The target was the N-terminal domain-containing PadR transcription regulator from Bacillales.

Target sequence: MEVNPQFKKGVLELCCLFLIQKKDCYGYELANQVSKYIEVAEGAIYPVLRRLVKEEYCSTYLVESNEGPSRKYYQLSVKGEIYLNELISEWNNFTDSVAKLLTEGGSRK

Starting minibinder, 74 residues: HLNVYNMPFEEVLVEMEKVAKEVEDPELKAKFKKALEDVKEGVELYKKSGSYQYAMEAQADLADVYFEIYGDDQ

The predicted pose of the binder on its target:
């Protein structure tokens, strides 16, 4: 079942930033890693990455490749690290709230 | 306007050649043409090796330039 596009976009920001925090990544690498866990089109993460760079949560640099065009790497900025920590906190709060509803909702006290 | 990130490779090459002719700003036009050449190179690598990762990444870069020119925020 395909995830709601708007919800997926916010989740993809979280996922990309989390992976980039571990090490600098290129776009195909991110798409591949995310697709191990979330069903997404391989091209779906690139608009997300563009927004992350535009908002200065990431910066980019080019690396030469002997197999084709130069490869663009994404690097987490200080602003991006702060944003990622907030996204993780909000995700945890959201998922905890939903879990409470699903396990406790409809119970009478 | 165009969903450049998700176009098939054949379509992106045809459509973006048309766009390249329409770009008026010399600096942006040169940037766009360079990105388009990278897509062509990536597609040729795909034809030879079966690896499409460079074509896909080059297409994403081309899309970034396209939206830099036309300013379509979603």
């Amino acid at each position: 079942m395909e995830v709601n596009p708007q919800f997926k976009k916010g989740v993809l920001e979280l996922c990309c930033l989390f992976l980039i925090q571990k090490k600098d990544c290129y776009g195909y690498e991110l798409a591949n890693q995310v697709s191990k866990y979330i069903e997404v089109a391989e091209g779906a993460i690139y608009p997300v990455l563009r927004r992350l760079v535009k908002e200065e949560y990431c910066s980019t640099y080019l690396v030469e490749s002997n197999e084709g065009p130069s490869r663009k790497y994404y690097q987490l900025s200080v602003k991006g690290e702060i944003y990622l920590n907030e996204l993780i906190s909000e995700w945890n709060n959201f998922t905890d709230s939903v879990a409470k509803l699903l396990t406790e909702g409809g119970s009478r006290k | 306007h165009l969903n450049v990130y998700n176009m098939p490779f054949e379509e992106v090459l045809v459509e973006m050649e048309k766009v390249a002719k329409e770009v008026e700003d010399p600096e942006l036009k040169a940037k766009f043409k360079k990105a388009l050449e990278d897509v062509k190179e990536g597609v040729e690598l795909y034809k030879k090796s079966g690896s499409y990762q460079y074509a896909m990444e080059a297409q994403a870069d081309l899309a970034d330039v396209y939206f830099e020119i036309y300013g379509d925020d979603q």

The site on the target comprised helix residues G27, Y28, G43, Y46, P47 and R50, strand residues R71 and K72, and loop residues Y26, E42, S65, E67, G68 and P69. All structures and binding outcomes described here were computational estimates, and none was measured.

## Round 1: N6Y

The binder loop mutation N6Y was predicted to be neutral. Asparagine had only grazed target G43 and A44. Tyrosine rested against both, but the closer contact brought no evident advantage, and the starting design was retained.

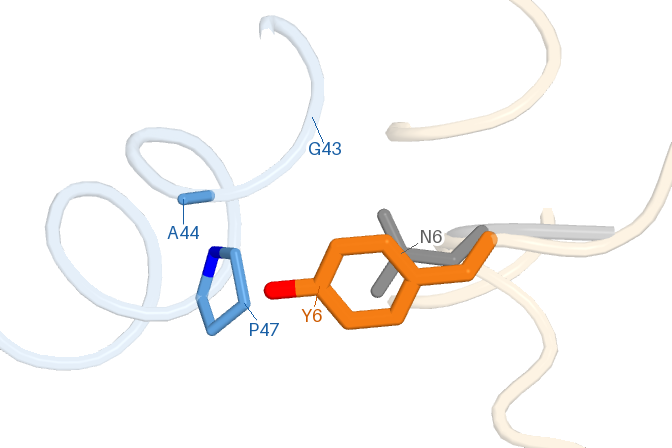
N6Y near target G43, A44 and P47, with the old side chain gray, the new one orange and target residues blue. Each close-up shows one of several predicted models, with close polar atoms joined by dashes; some don't hold up in repeat predictions, and the text doesn't count them.

## Round 2: N6S and Y52K

Together, the loop mutations N6S and Y52K were predicted to be strongly beneficial, and both were carried forward. Binder Y52 had lain against target Y28 and hydrogen-bonded to E42, whereas lysine formed a salt bridge with E42. Binder S6 made no lasting contact, and binder E57 gained contacts with target Y26 and the G27 backbone. The new charge pair was a plausible cause, although neither mutation was tested alone.

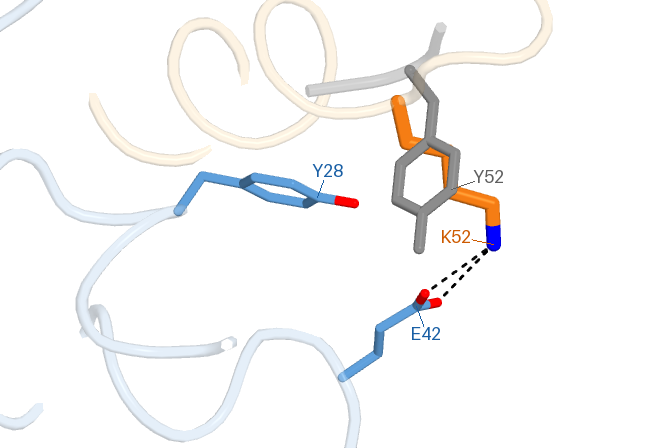
Y52K beside target Y28 and E42.

## Round 3: Y54D and A60H

Combining Y54D and A60H in helix 3 was predicted to be strongly deleterious. The tyrosine had covered target S65, E67, G68, P69 and R71, and the alanine had sat against target Y46. The variant could not be placed reliably on the target, perhaps through loss of the ring, crowding by histidine, or both.

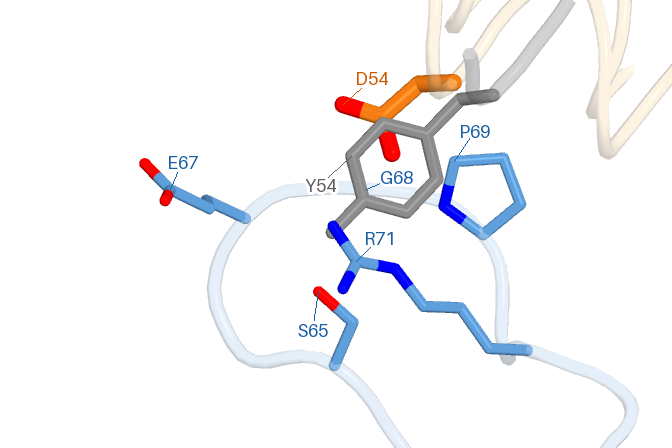
Y54D with target S65, E67, G68, P69 and R71.

## Round 4: D72F

D72F, in the binder's C-terminal loop, was predicted to be highly deleterious. Aspartate had formed salt bridges with target R50 and K54, while phenylalanine found no stable partner. This basic patch appeared to favor a negative charge.

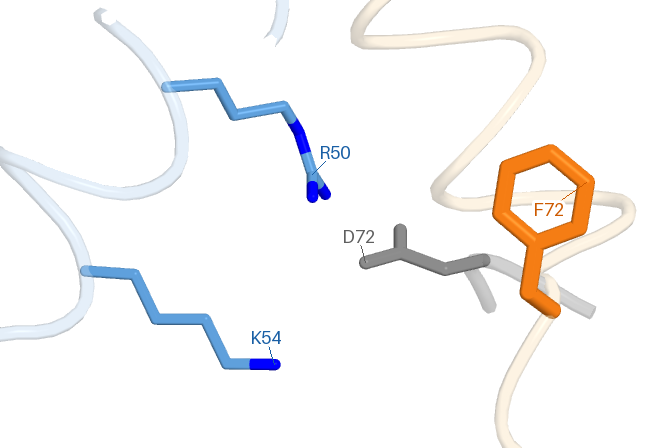
D72F near target R50 and K54.

## Round 5: M56L and D64N

The helix 3 pair M56L and D64N was predicted to be deleterious. Leucine preserved methionine's contacts with target Y28 and E42. Asparagine stayed against target R50 but lost the salt bridge to target K72. The missing charge may have been responsible, though the two effects were not separated.

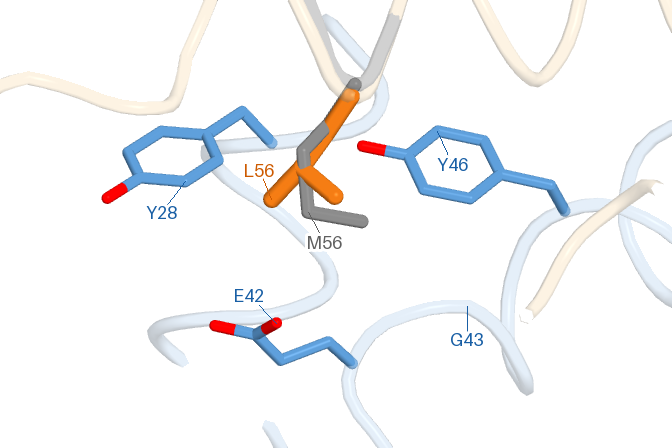
M56L among target Y28, E42, G43 and Y46.

## Round 6: F67V

A deleterious effect was predicted for F67V in helix 3. Valine sat closer to target R50 than phenylalanine had, but binder helix 2 residues D38, E41 and L45 lost contacts with target P69, G68 and E67, respectively. The binder may have shifted on the site.

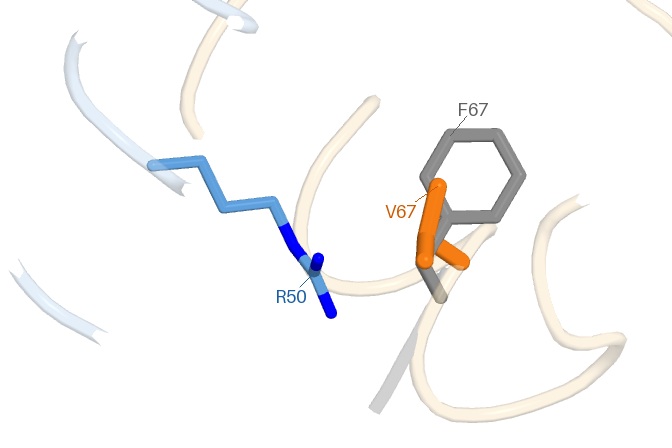
F67V next to target R50.

## Round 7: Q53Y

Q53Y, at the start of helix 3, was predicted to be strongly deleterious. Glutamine had touched target Y28 and hydrogen-bonded to R71. Tyrosine touched both without that bond, and binder D38 and E41 lost contacts with target G68 or P69, suggesting that the ring was poorly accommodated.

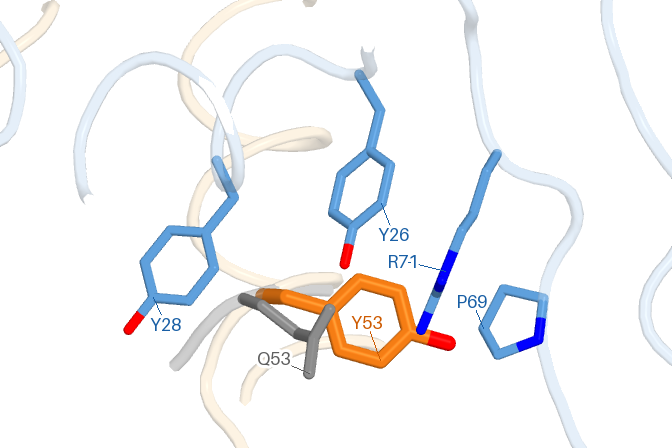
Q53Y with target Y26, Y28, P69 and R71.

## Round 8: E57L

In helix 3, E57L was predicted to be highly deleterious. Glutamate had hydrogen-bonded to the backbone of target G27 and Y28 and formed a salt bridge with R71. Leucine still lay against target Y26 and Y28, but its hydrocarbon side chain could make none of those polar interactions, which probably explained the penalty.

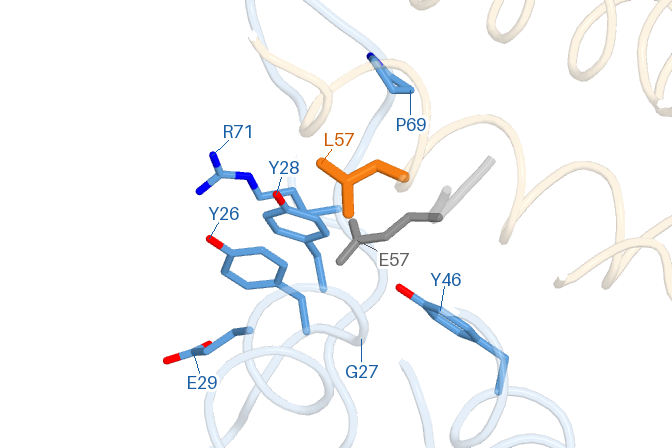
E57L amid target Y26, G27, Y28, Y46 and R71.

## Round 9: E57F and F67M

The prediction for E57F with F67M, both in helix 3, was strongly deleterious. No reliable bound arrangement emerged. Phenylalanine could not have reproduced glutamate's bonds to the target backbone, but a contribution from the methionine near target R50 could not be excluded.

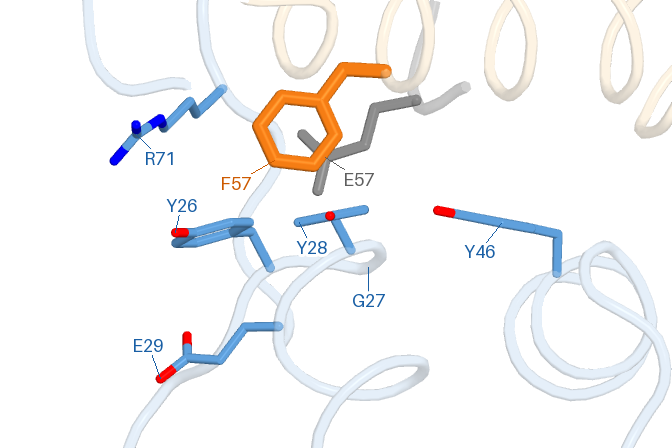
E57F with target Y26, G27, Y28, Y46 and R71.

## Round 10: Q53S

Q53S was predicted to be beneficial and joined N6S and Y52K in the best design so far. Serine kept both the contact with target Y28 and the hydrogen bond to R71 with a shorter side chain, while binder D72 lost its salt bridge to target K54. These contacts did not explain the gain.

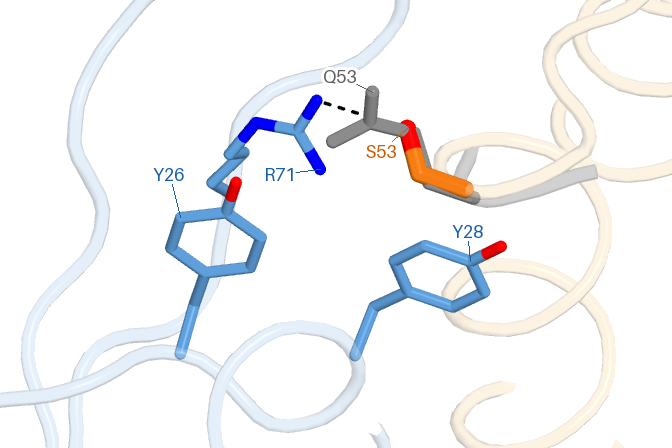
Q53S beside target Y26, Y28 and R71.

## Round 11: S53E

At the same position, S53E was predicted to be neutral, so serine stayed. Glutamate hydrogen-bonded to target Y26 and formed a salt bridge with R71, while binder E57 lost its own bridge to that arginine. The two acids may have competed for one partner.

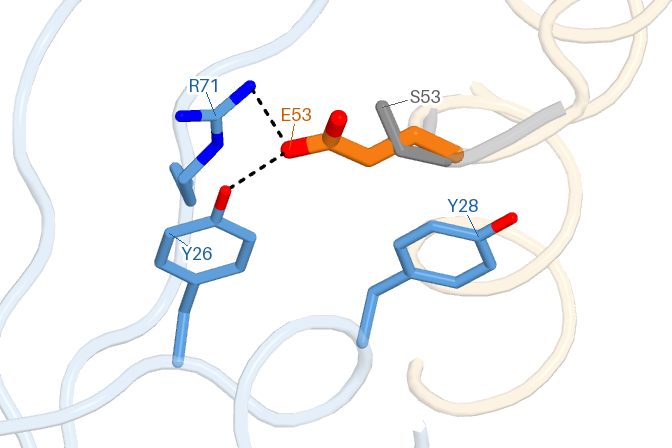
S53E beside target Y26, Y28 and R71.

## Round 12: K52R

The conservative loop mutation K52R was predicted to be neutral and was not kept. Arginine maintained the salt bridge with target E42 and added packing against Y28 and E42. Either positive side chain seemed adequate.

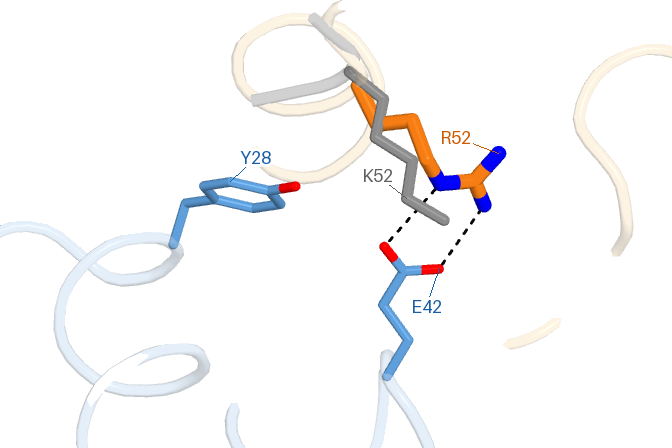
K52R near target Y28 and E42.

## Round 13: F67D

F67D was predicted to be deleterious. Aspartate came against target R50, which phenylalanine had only brushed, but formed no salt bridge. As with valine, closer contact did not help, so the ring may have mattered in a way the target contacts did not reveal.

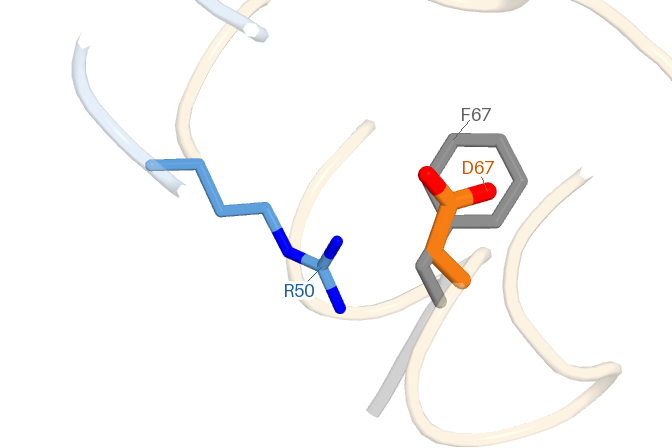
F67D next to target R50.

## Round 14: E57Y and A60T

Introduced together, E57Y and A60T were predicted to be strongly deleterious, and the modelled placement became uncertain. Tyrosine replaced the carboxylate that had engaged the target backbone and R71, while threonine added a branch where alanine had met target Y46. Either could have disturbed the seating of helix 3.

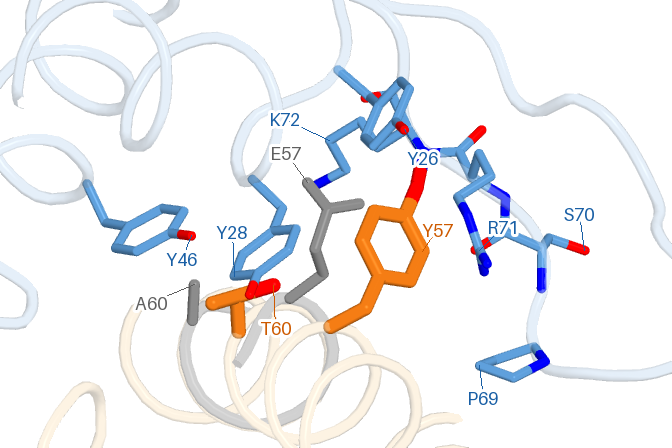
E57Y and A60T with target Y26, Y28, Y46, R71 and K72.

## Round 15: A60L and E68F

A60L with E68F, also in helix 3, was predicted to be highly deleterious and gave no dependable model of the complex. Binder E68 had only skimmed target R50, making crowding of target Y46 by leucine a reasonable suspicion. However, binder A60 was never mutated alone.

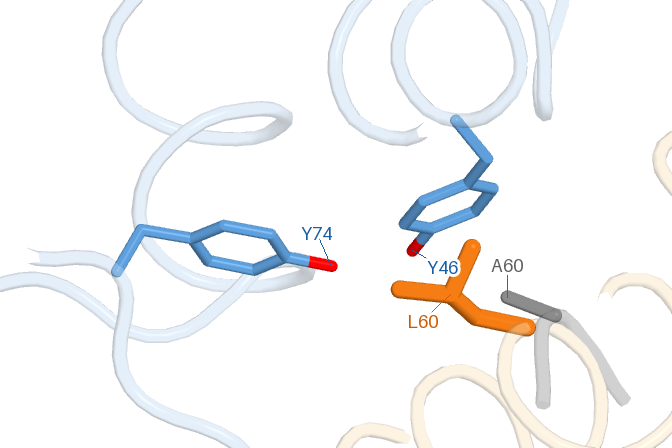
A60L near target Y46 and Y74.

## Round 16: E57N

E57N was predicted to be neutral, and glutamate was retained. Asparagine gave up the salt bridge with target R71, the bond to G27 and the surrounding packing, yet kept the hydrogen bond to the Y28 backbone. Set against E57L, this suggested that the Y28 bond mattered more than charge.

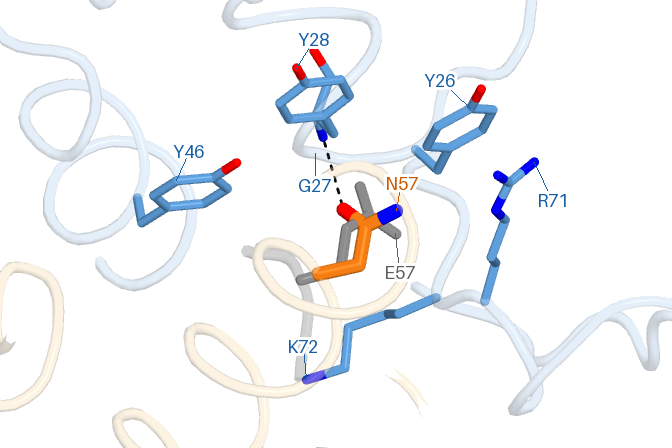
E57N amid target Y26, G27, Y28, Y46 and R71.

## Round 17: Y54T

The helix 3 mutation Y54T was predicted to be deleterious. Tyrosine had hydrogen-bonded to target S65 and spread across E67, G68, P69 and R71. Threonine reached only P69 and was probably too small to cover this loop.

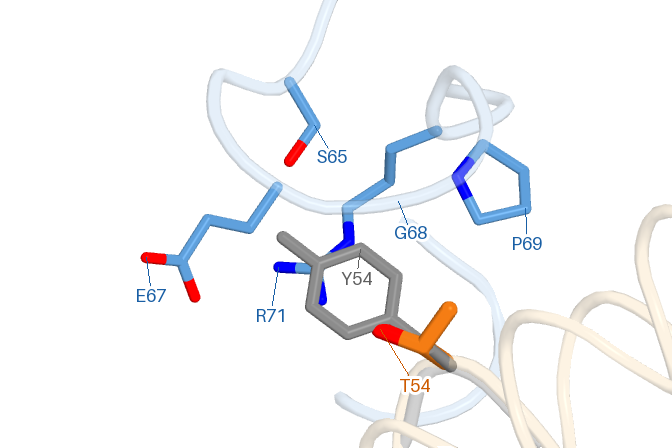
Y54T with target S65, E67, G68, P69 and R71.

## Round 18: Y5M

In the binder's N-terminal loop, Y5M was predicted to be deleterious. Methionine met the same target residues as tyrosine, Y46 and P47, although binder E57 lost its salt bridge to target R71. A flat ring may have suited this tyrosine and proline surface better than a flexible chain.

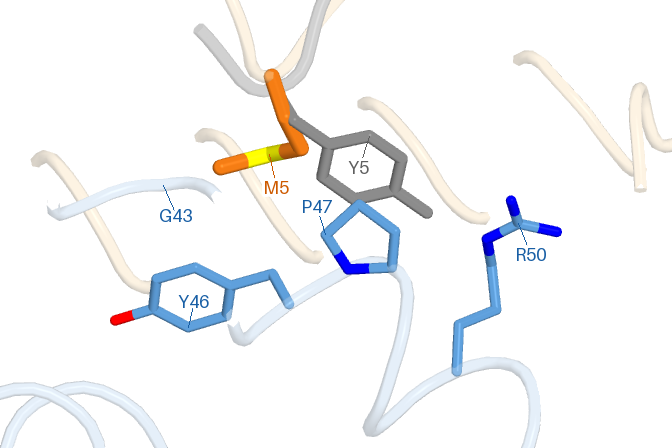
Y5M near target G43, Y46, P47 and R50.

## Round 19: E57D

E57D was predicted to be beneficial and was carried forward. Aspartate retained the hydrogen bond to the target Y28 backbone and the salt bridge with R71. It lost the Y26 contact and the G27 bond but gained a hydrogen bond to Y46. Binder M56 also reached target Y46, and the backbone of binder S53 bonded to target R71, suggesting that the shorter acid let helix 3 settle closer.

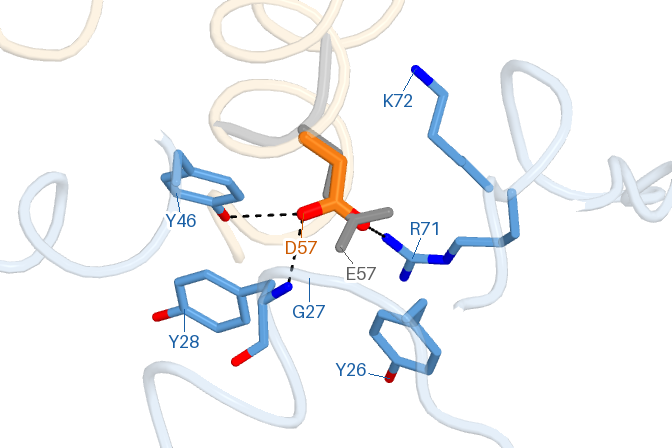
E57D amid target Y26, G27, Y28, Y46 and R71.

## Overall best design

The best design carried N6S, Y52K, Q53S and E57D. It was predicted to bind far better than the starting design, with a confidently modelled interface.

Final sequence: HLNVYSMPFEEVLVEMEKVAKEVEDPELKAKFKKALEDVKEGVELYKKSGSKSYAMDAQADLADVYFEIYGDDQ

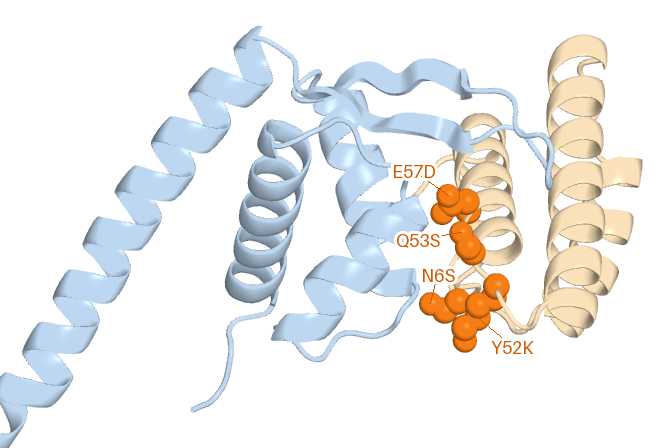
The final complex, with the target pale blue, the binder pale orange and side chains differing from the start as orange spheres.

## What the predictions favored

Binder helix 3 carried most of the interface. At position 57, the predictions favored a polar side chain able to hydrogen-bond to the target Y28 backbone, with aspartate the best tried. They also favored serine or glutamate at 53 to engage target R71, and tyrosine at 54 to cover the target loop from S65 to P69. Binder M56 and A60 lay against target Y46, and binder D61 and D64 paired with target K72, although none of these was tested individually.

In the binder loops, the preferred designs had tyrosine at 5 against target Y46 and P47, a positive residue at 52 facing target E42, and aspartate at 72 near target R50.

The predictions argued against hydrophobic or aromatic residues at binder position 57, tyrosine at 53, smaller replacements for Y54 or F67, and phenylalanine at 72. Enlarging binder A60 or neutralizing D64 also looked unfavorable, on the evidence of paired mutations only.